# Designing a minibinder against a Novosphingobium toxin

How does a small helical protein hold on to a surface that carries both kinds of charge? That is the problem posed by our target, a toxin from Novosphingobium. The site mixes arginines, acidic side chains and hydrophobic groups, and a binder that covers it has to make up for the water it displaces from the charged ones.

Here is the target: MRAKCCGKSPKSAAPGVPRIVLSRAARRDLVEIFEYGEAEFGAAAADAYSDAIEERFDRLVDHPLIGEAKDSWGEGVRQLPCNRHRIIYRVLGDTVRIIRILHHSRDVQKYLKT

And here is the starting binder, 79 residues long: SLEAAMKIFLDTAKNPGASDEEVSEEAANLLFATIKAFKAGEISKKKKVAILKEILSILSKLPDFEEEFLEIIKKLIKR

Computed backbone of the complex, before any changes:
Amino acid sequence: MRAKCCGKSPKSAAPGVPRIVLSRAARRDLVEIFEYGEAEFGAAAADAYSDAIEERFDRLVDHPLIGEAKDSWGEGVRQLPCNRHRIIYRVLGDTVRIIRILHHSRDVQKYLKT
Amino acid sequence: SLEAAMKIFLDTAKNPGASDEEVSEEAANLLFATIKAFKAGEISKKKKVAILKEILSILSKLPDFEEEFLEIIKKLIKR
Repeated sequence: MRAKCCGKSPKSAAPGVPRIVLSRAARRDLVEIFEYGEAEFGAAAADAYSDAIEERFDRLVDHPLIGEAKDSWGEGVRQLPCNRHRIIYRVLGDTVRIIRILHHSRDVQKYLKT
Repeated sequence: SLEAAMKIFLDTAKNPGASDEEVSEEAANLLFATIKAFKAGEISKKKKVAILKEILSILSKLPDFEEEFLEIIKKLIKR
């Protein structure tokens, strides 16, 4: 009992830690990012960019609320930057649902309407 | 945990009542749990490859699954 109470601050990871799930649109976004990066900058750069996105997903599993709240884009919507992209997501219970992964120059509200 | 994500994925893939989208969502969860464990040094490259190949095998049987996403998984296997 004692030691478990003391671990509270650095680890709020209780049972039910959020899982990552990707919408179909987010899966297509990942494909587009990887293909563009590979075509423009080569396989090593595309791999490094994928690593950066994966690292951000890892952070969201541990700390799902670190992204900026963007209620104007939709109820419960948050964003977390990754290089030149934004990870658009929502937390629903124990699940982090990745809605879109969009280049920072895109109008997010336009892409979320679909 | 990685073990929990693997069990959920395999159980979902075997469940005739599970939709293709449910299988796809659990596959994505397992994929990211696997990469996380590999980067943390908790599993070997061989273990990572084995898990990713299992994901690939199951997803390739889904009739409308994105072929381009399968190619990304294949590239991750080679890393």

All the structures and binding outcomes we will discuss are computational estimates, and none has been measured. Each candidate carries one or two replacements in the binder and is compared with the reference, meaning the best design so far. We begin with the starting binder in that role.

Candidate 1. With K39V, predicted binding takes a large step back from the reference. The binder's K39, on helix 2, forms salt bridges with target D51 and E54. Valine is short and uncharged, and losing those bridges probably explains why this candidate cannot be placed reliably on the target.

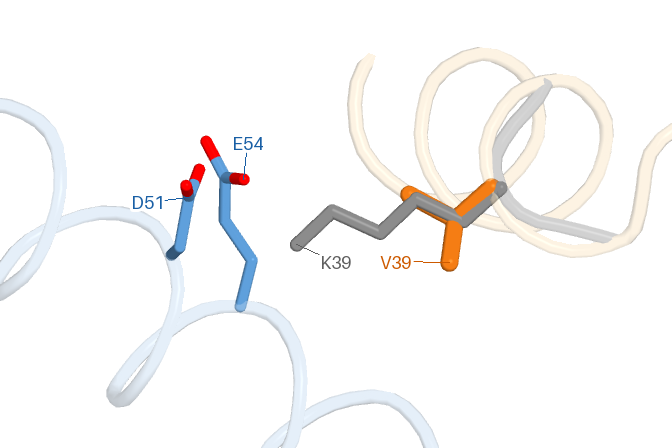
K39V overlaid on the earlier pose near target D51 and E54, with the old side chain in gray, the new in orange and target residues in blue. Throughout, dashed lines are the polar contacts of just the one model drawn; the text goes by what most predictions agree on, which may be fewer bonds.

Candidate 2. With E68L and R79L, predicted affinity falls far below the reference. Binder E68 lies against target V31, and binder R79 against target D47. With leucine at both positions no dependable complex emerges, and we cannot tell which replacement is responsible.

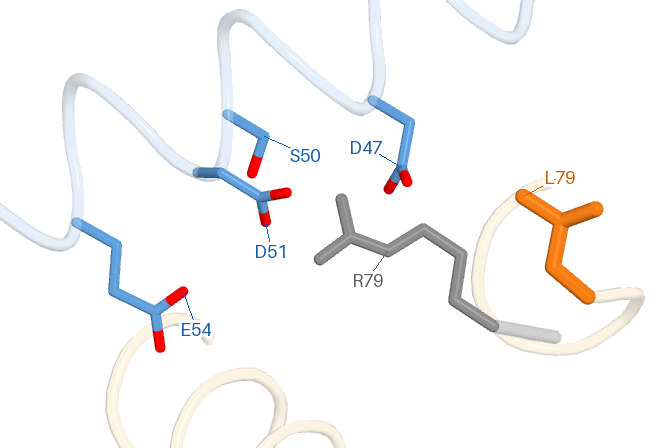
R79L near target D47, S50, D51 and E54.

Candidate 3. The binder with F32M is a much stronger predicted hit and becomes the reference. On helix 2, phenylalanine contacts target I20, L22, E54 and F57, and methionine keeps L22 and F57. The binder also shifts: its A28 meets target R27 and its D64 gains a salt bridge to target R24, while its K36, E68 and R79 lose packing and E68 approaches the like-charged target E32. Perhaps a slimmer, flexible side chain lets the whole binder settle better.

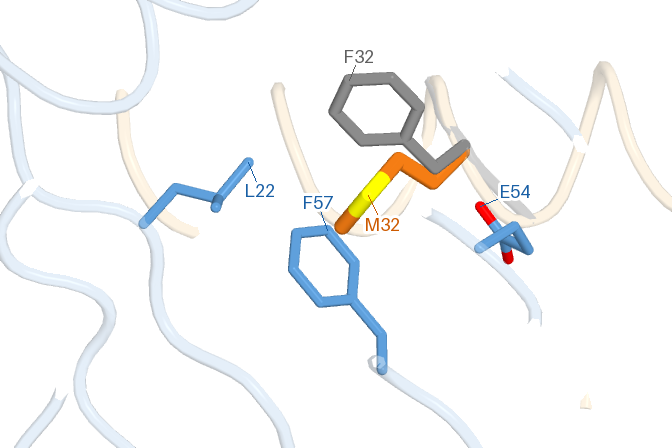
F32M near target L22, E54 and F57, with the old binder overlaid on the new pose.

Candidate 4. For F69N, modelled binding deteriorates sharply. Binder F69, on helix 4, rests against target R27, and with asparagine the binder's placement becomes uncertain. An aromatic ring offers arginine a broad surface that a small amide presumably cannot match.

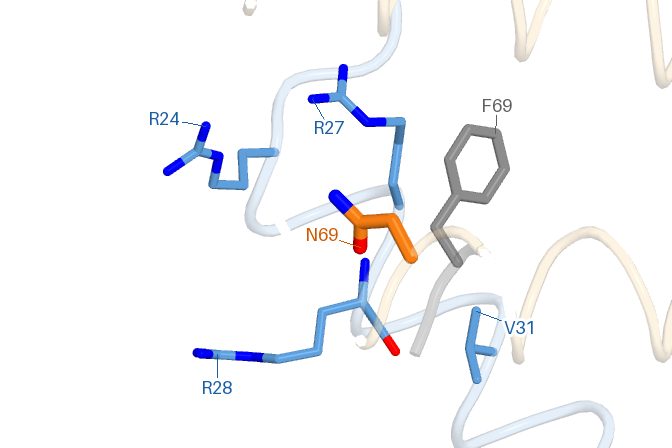
F69N overlaid on the earlier pose near target R24, R27, R28 and V31.

Candidate 5. The predicted outcome of E66Q is a large loss of engagement. From a binder loop, E66 lies along target R24 and pairs with both R24 and R27. Glutamine has nearly the same shape yet yields no convincing complex, which points to the missing charge.

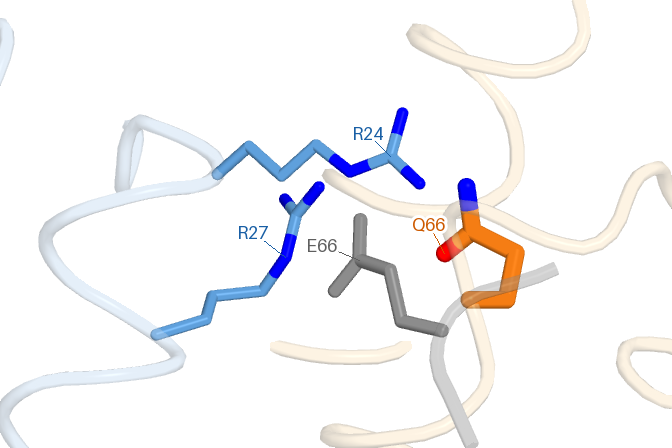
E66Q near target R24 and R27.

Candidate 6. N29E with K75R is a large computed regression. In the reference, binder N29 hydrogen-bonds to the backbone of target I20, and binder K75 bridges target E35 and E38. The candidate has no trustworthy placement. Glutamate lacks the amide's hydrogen-bond donor and arginine changes the geometry of the charge, so either could contribute.

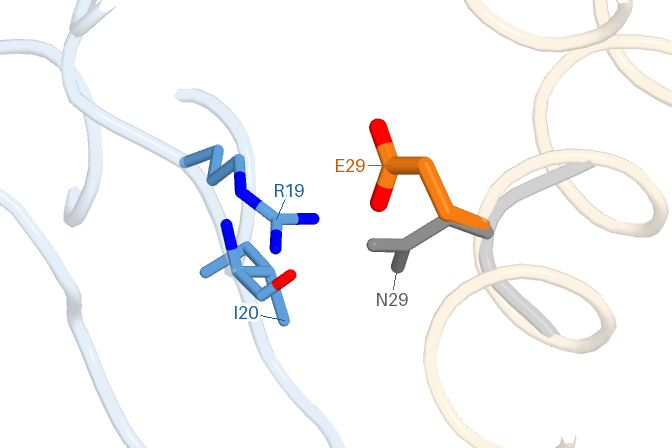
N29E overlaid on the earlier pose near target R19 and I20.

Candidate 7. With M32W and E68W, expected affinity decreases steeply. Binder M32 sits against target L22 and F57, while binder E68 is close to the like-charged target E32. With two tryptophans the complex is poorly defined. Crowding at position 32 would fit methionine's advantage over phenylalanine, but the pair does not isolate that effect.

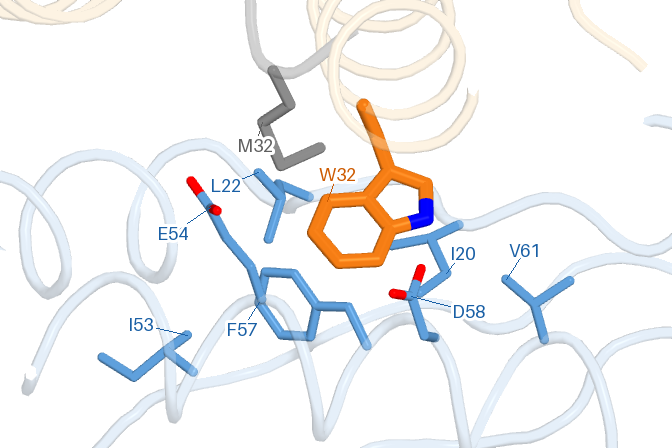
M32W among target I20, L22, I53, E54, F57, D58 and V61.

Candidate 8. The binder with K36R is a far weaker predicted hit. Its K36 forms a salt bridge with target D58, and although arginine preserves the charge, no reliable arrangement results. The contacts do not explain so large an effect.

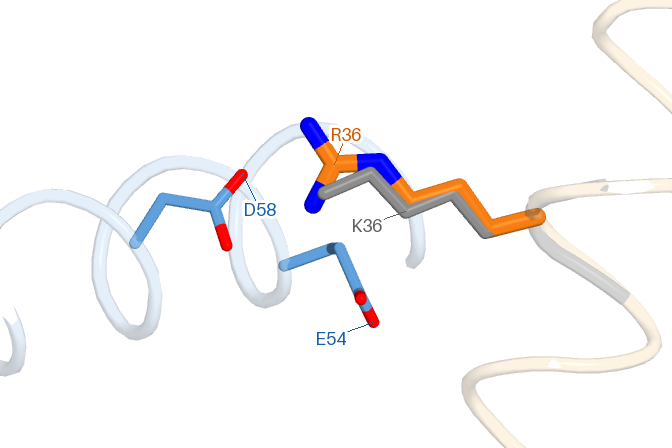
K36R overlaid on the earlier pose near target E54 and D58.

Candidate 9. For I35K, predicted binding improves, and we carry it forward alongside F32M. The isoleucine on helix 2 makes no lasting contact, whereas lysine forms a salt bridge with target E54. The likely benefit is one more positive charge facing an acidic stretch of the target's helix.

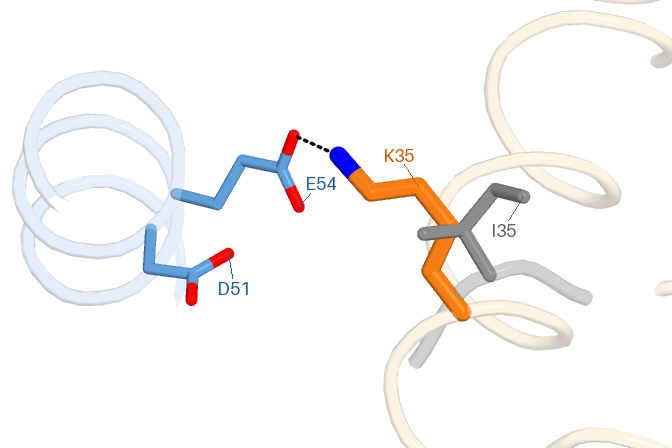
I35K near target D51 and E54.

Candidate 10. The computed outcome of D64Q is a loss. In the binder's loop, D64 holds target R24 through a backbone hydrogen bond and a salt bridge. Glutamine only grazes that arginine, suggesting that the charge helps keep the loop in position.

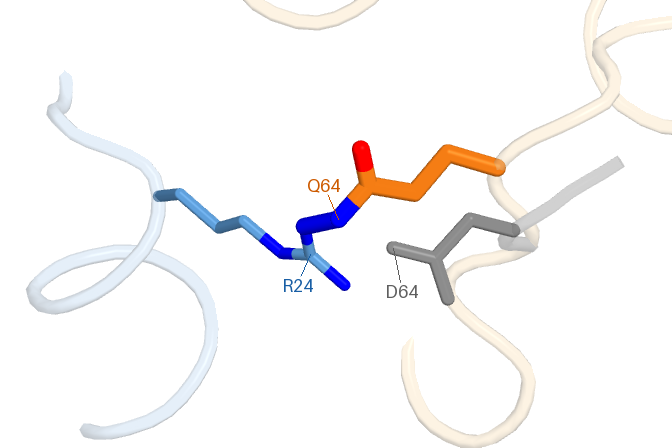
D64Q near target R24.

Candidate 11. E25W is a predicted regression from the reference. Binder E25 contacts target V21 and pairs with target R97, both on strands. Tryptophan keeps the V21 contact but gives up the salt bridge. Its bulk may also disturb the fit, since binder A28 and M32 lose their packing with target R27 and L22 respectively, and binder D64 loses its bridge to target R24.

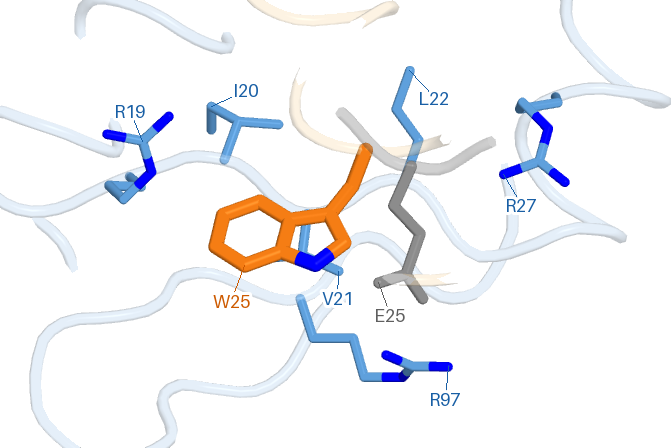
E25W near target R19, I20, V21, L22, R27 and R97.

Candidate 12. With E66F, modelled affinity decreases. Glutamate's bridges to target R24 and R27 disappear, and phenylalanine finds no stable partner. Binder E21 and A28 also lose contacts with target R27, as does binder M32 with target E54. However, binder E68 now pairs with both arginines and binder F65 leans on R24, which may be why the setback is milder than with glutamine.

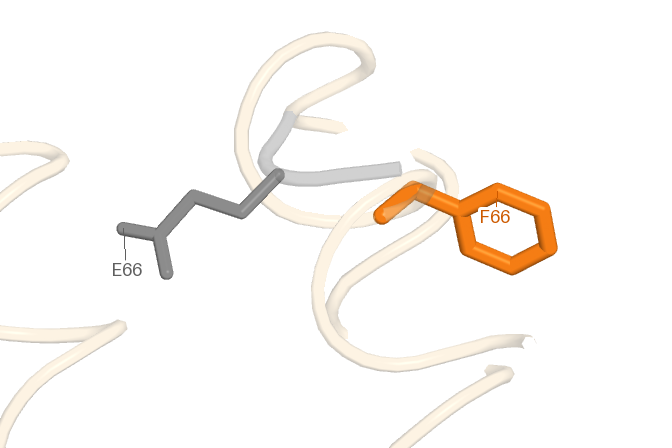
E66F, with the old binder overlaid on the new pose and no target residue near enough to draw.

Candidate 13. The binder with E25R is a much weaker predicted hit. As with tryptophan, contact with target V21 survives, while the bridge to target R97 goes, along with the one from binder D64 to target R24. Putting a positive charge near R97 plausibly accounts for the heavier penalty.

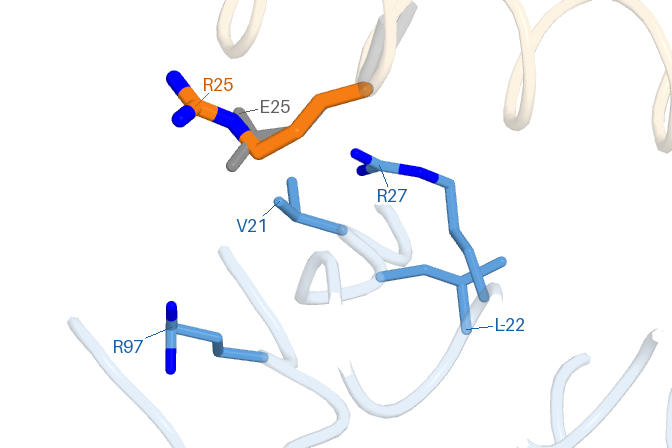
E25R near target V21, L22, R27 and R97.

Candidate 14. For F65E, computed binding deteriorates. The loop phenylalanine only brushes target R24, and glutamate makes no persistent contact. The cost seems to come through its neighbours: binder D64 loses its bridge to target R24, and binder E66 trades its R24 packing and R27 bridge for a bridge to target R28. So an extra acid near arginines need not help.

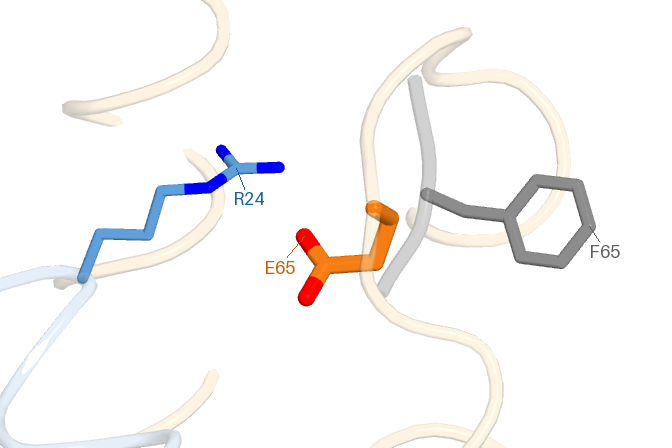
F65E near target R24.

Candidate 15. The predicted outcome of D64K is a loss of engagement. Aspartate's hydrogen bond and salt bridge to target R24 both vanish, and lysine finds no steady partner. Together with the glutamine result, this suggests that the position needs its negative charge.

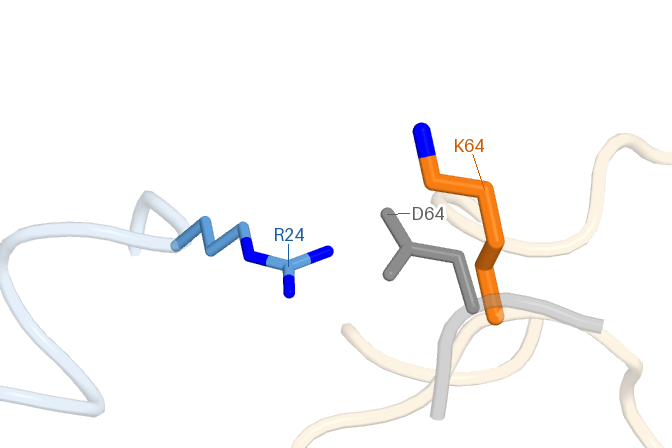
D64K near target R24.

Candidate 16. A28S with R79Q is a modelled regression. Binder A28 fits against target R27, whereas serine only skims target L22 and R27. At binder position 79, a salt bridge to target D47 fades to a glancing contact, although binder K39 picks up D47. Either replacement could carry the cost.

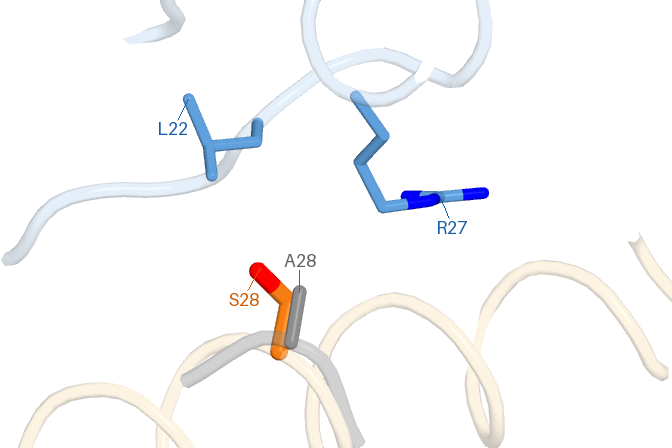
A28S near target L22 and R27.

Candidate 17. With I72Y and R79Q, predicted affinity increases, and both enter the reference. On helix 4, tyrosine contacts target V31 and F34 just as isoleucine does, possibly covering them more fully. Binder Q79 gives up the bridge to target D47 and lightly touches F34. Since R79Q also appears in the previous candidate, tyrosine is the tempting explanation, but neither replacement is tested alone.

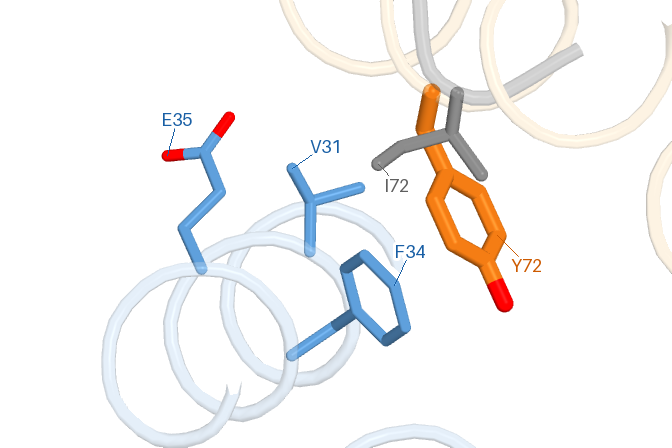
I72Y near target V31, F34 and E35.

That candidate is the best overall. It carries F32M, I35K, I72Y and R79Q, its interface is modelled with confidence, and it is predicted to bind far better than the starting binder.

Here is its sequence: SLEAAMKIFLDTAKNPGASDEEVSEEAANLLMATKKAFKAGEISKKKKVAILKEILSILSKLPDFEEEFLEYIKKLIKQ

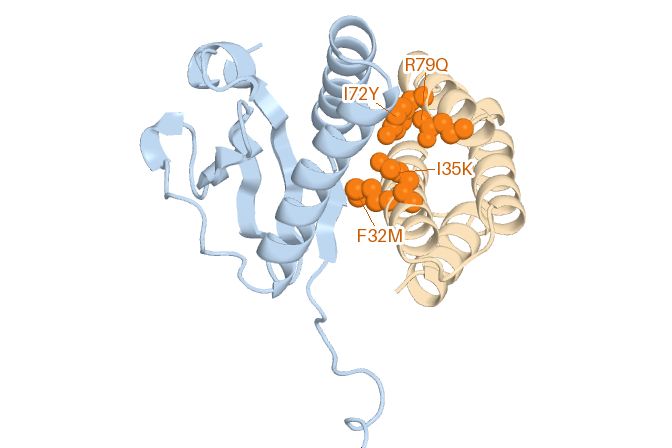
The whole final complex, with the target in pale blue, the binder in pale orange and the side chains that differ from the start as orange spheres.

So what does this target want? The predictions favor charges matched patch by patch. Facing the target's arginines, they favor acids at binder positions 25, 64 and 66, which pair with target R97, R24 and R27 respectively. Binder E21 and E26 add bridges to target R27 and R19, though neither is varied. Facing the target's acidic run of D47, D51, E54 and D58, they favor lysines at binder positions 35, 36 and 39.

For packing, the predictions favor a flexible methionine at binder position 32 against target L22 and F57, and an aromatic ring at 69 against target R27. They also favor tyrosine at 72 over target V31 and F34, at least in company with glutamine at 79. The binder's small A28, hydrogen-bonding N29 and positive K75 are reasonable to keep, though the evidence comes only from paired replacements.

Finally, the predictions argue against neutralizing or reversing the acids at 25, 64 and 66, stripping the charge from 39, adding an acid at 65, and probably placing a bulky ring at 32. Even a conservative replacement deserves caution, since arginine for lysine at 36 carries a large predicted cost.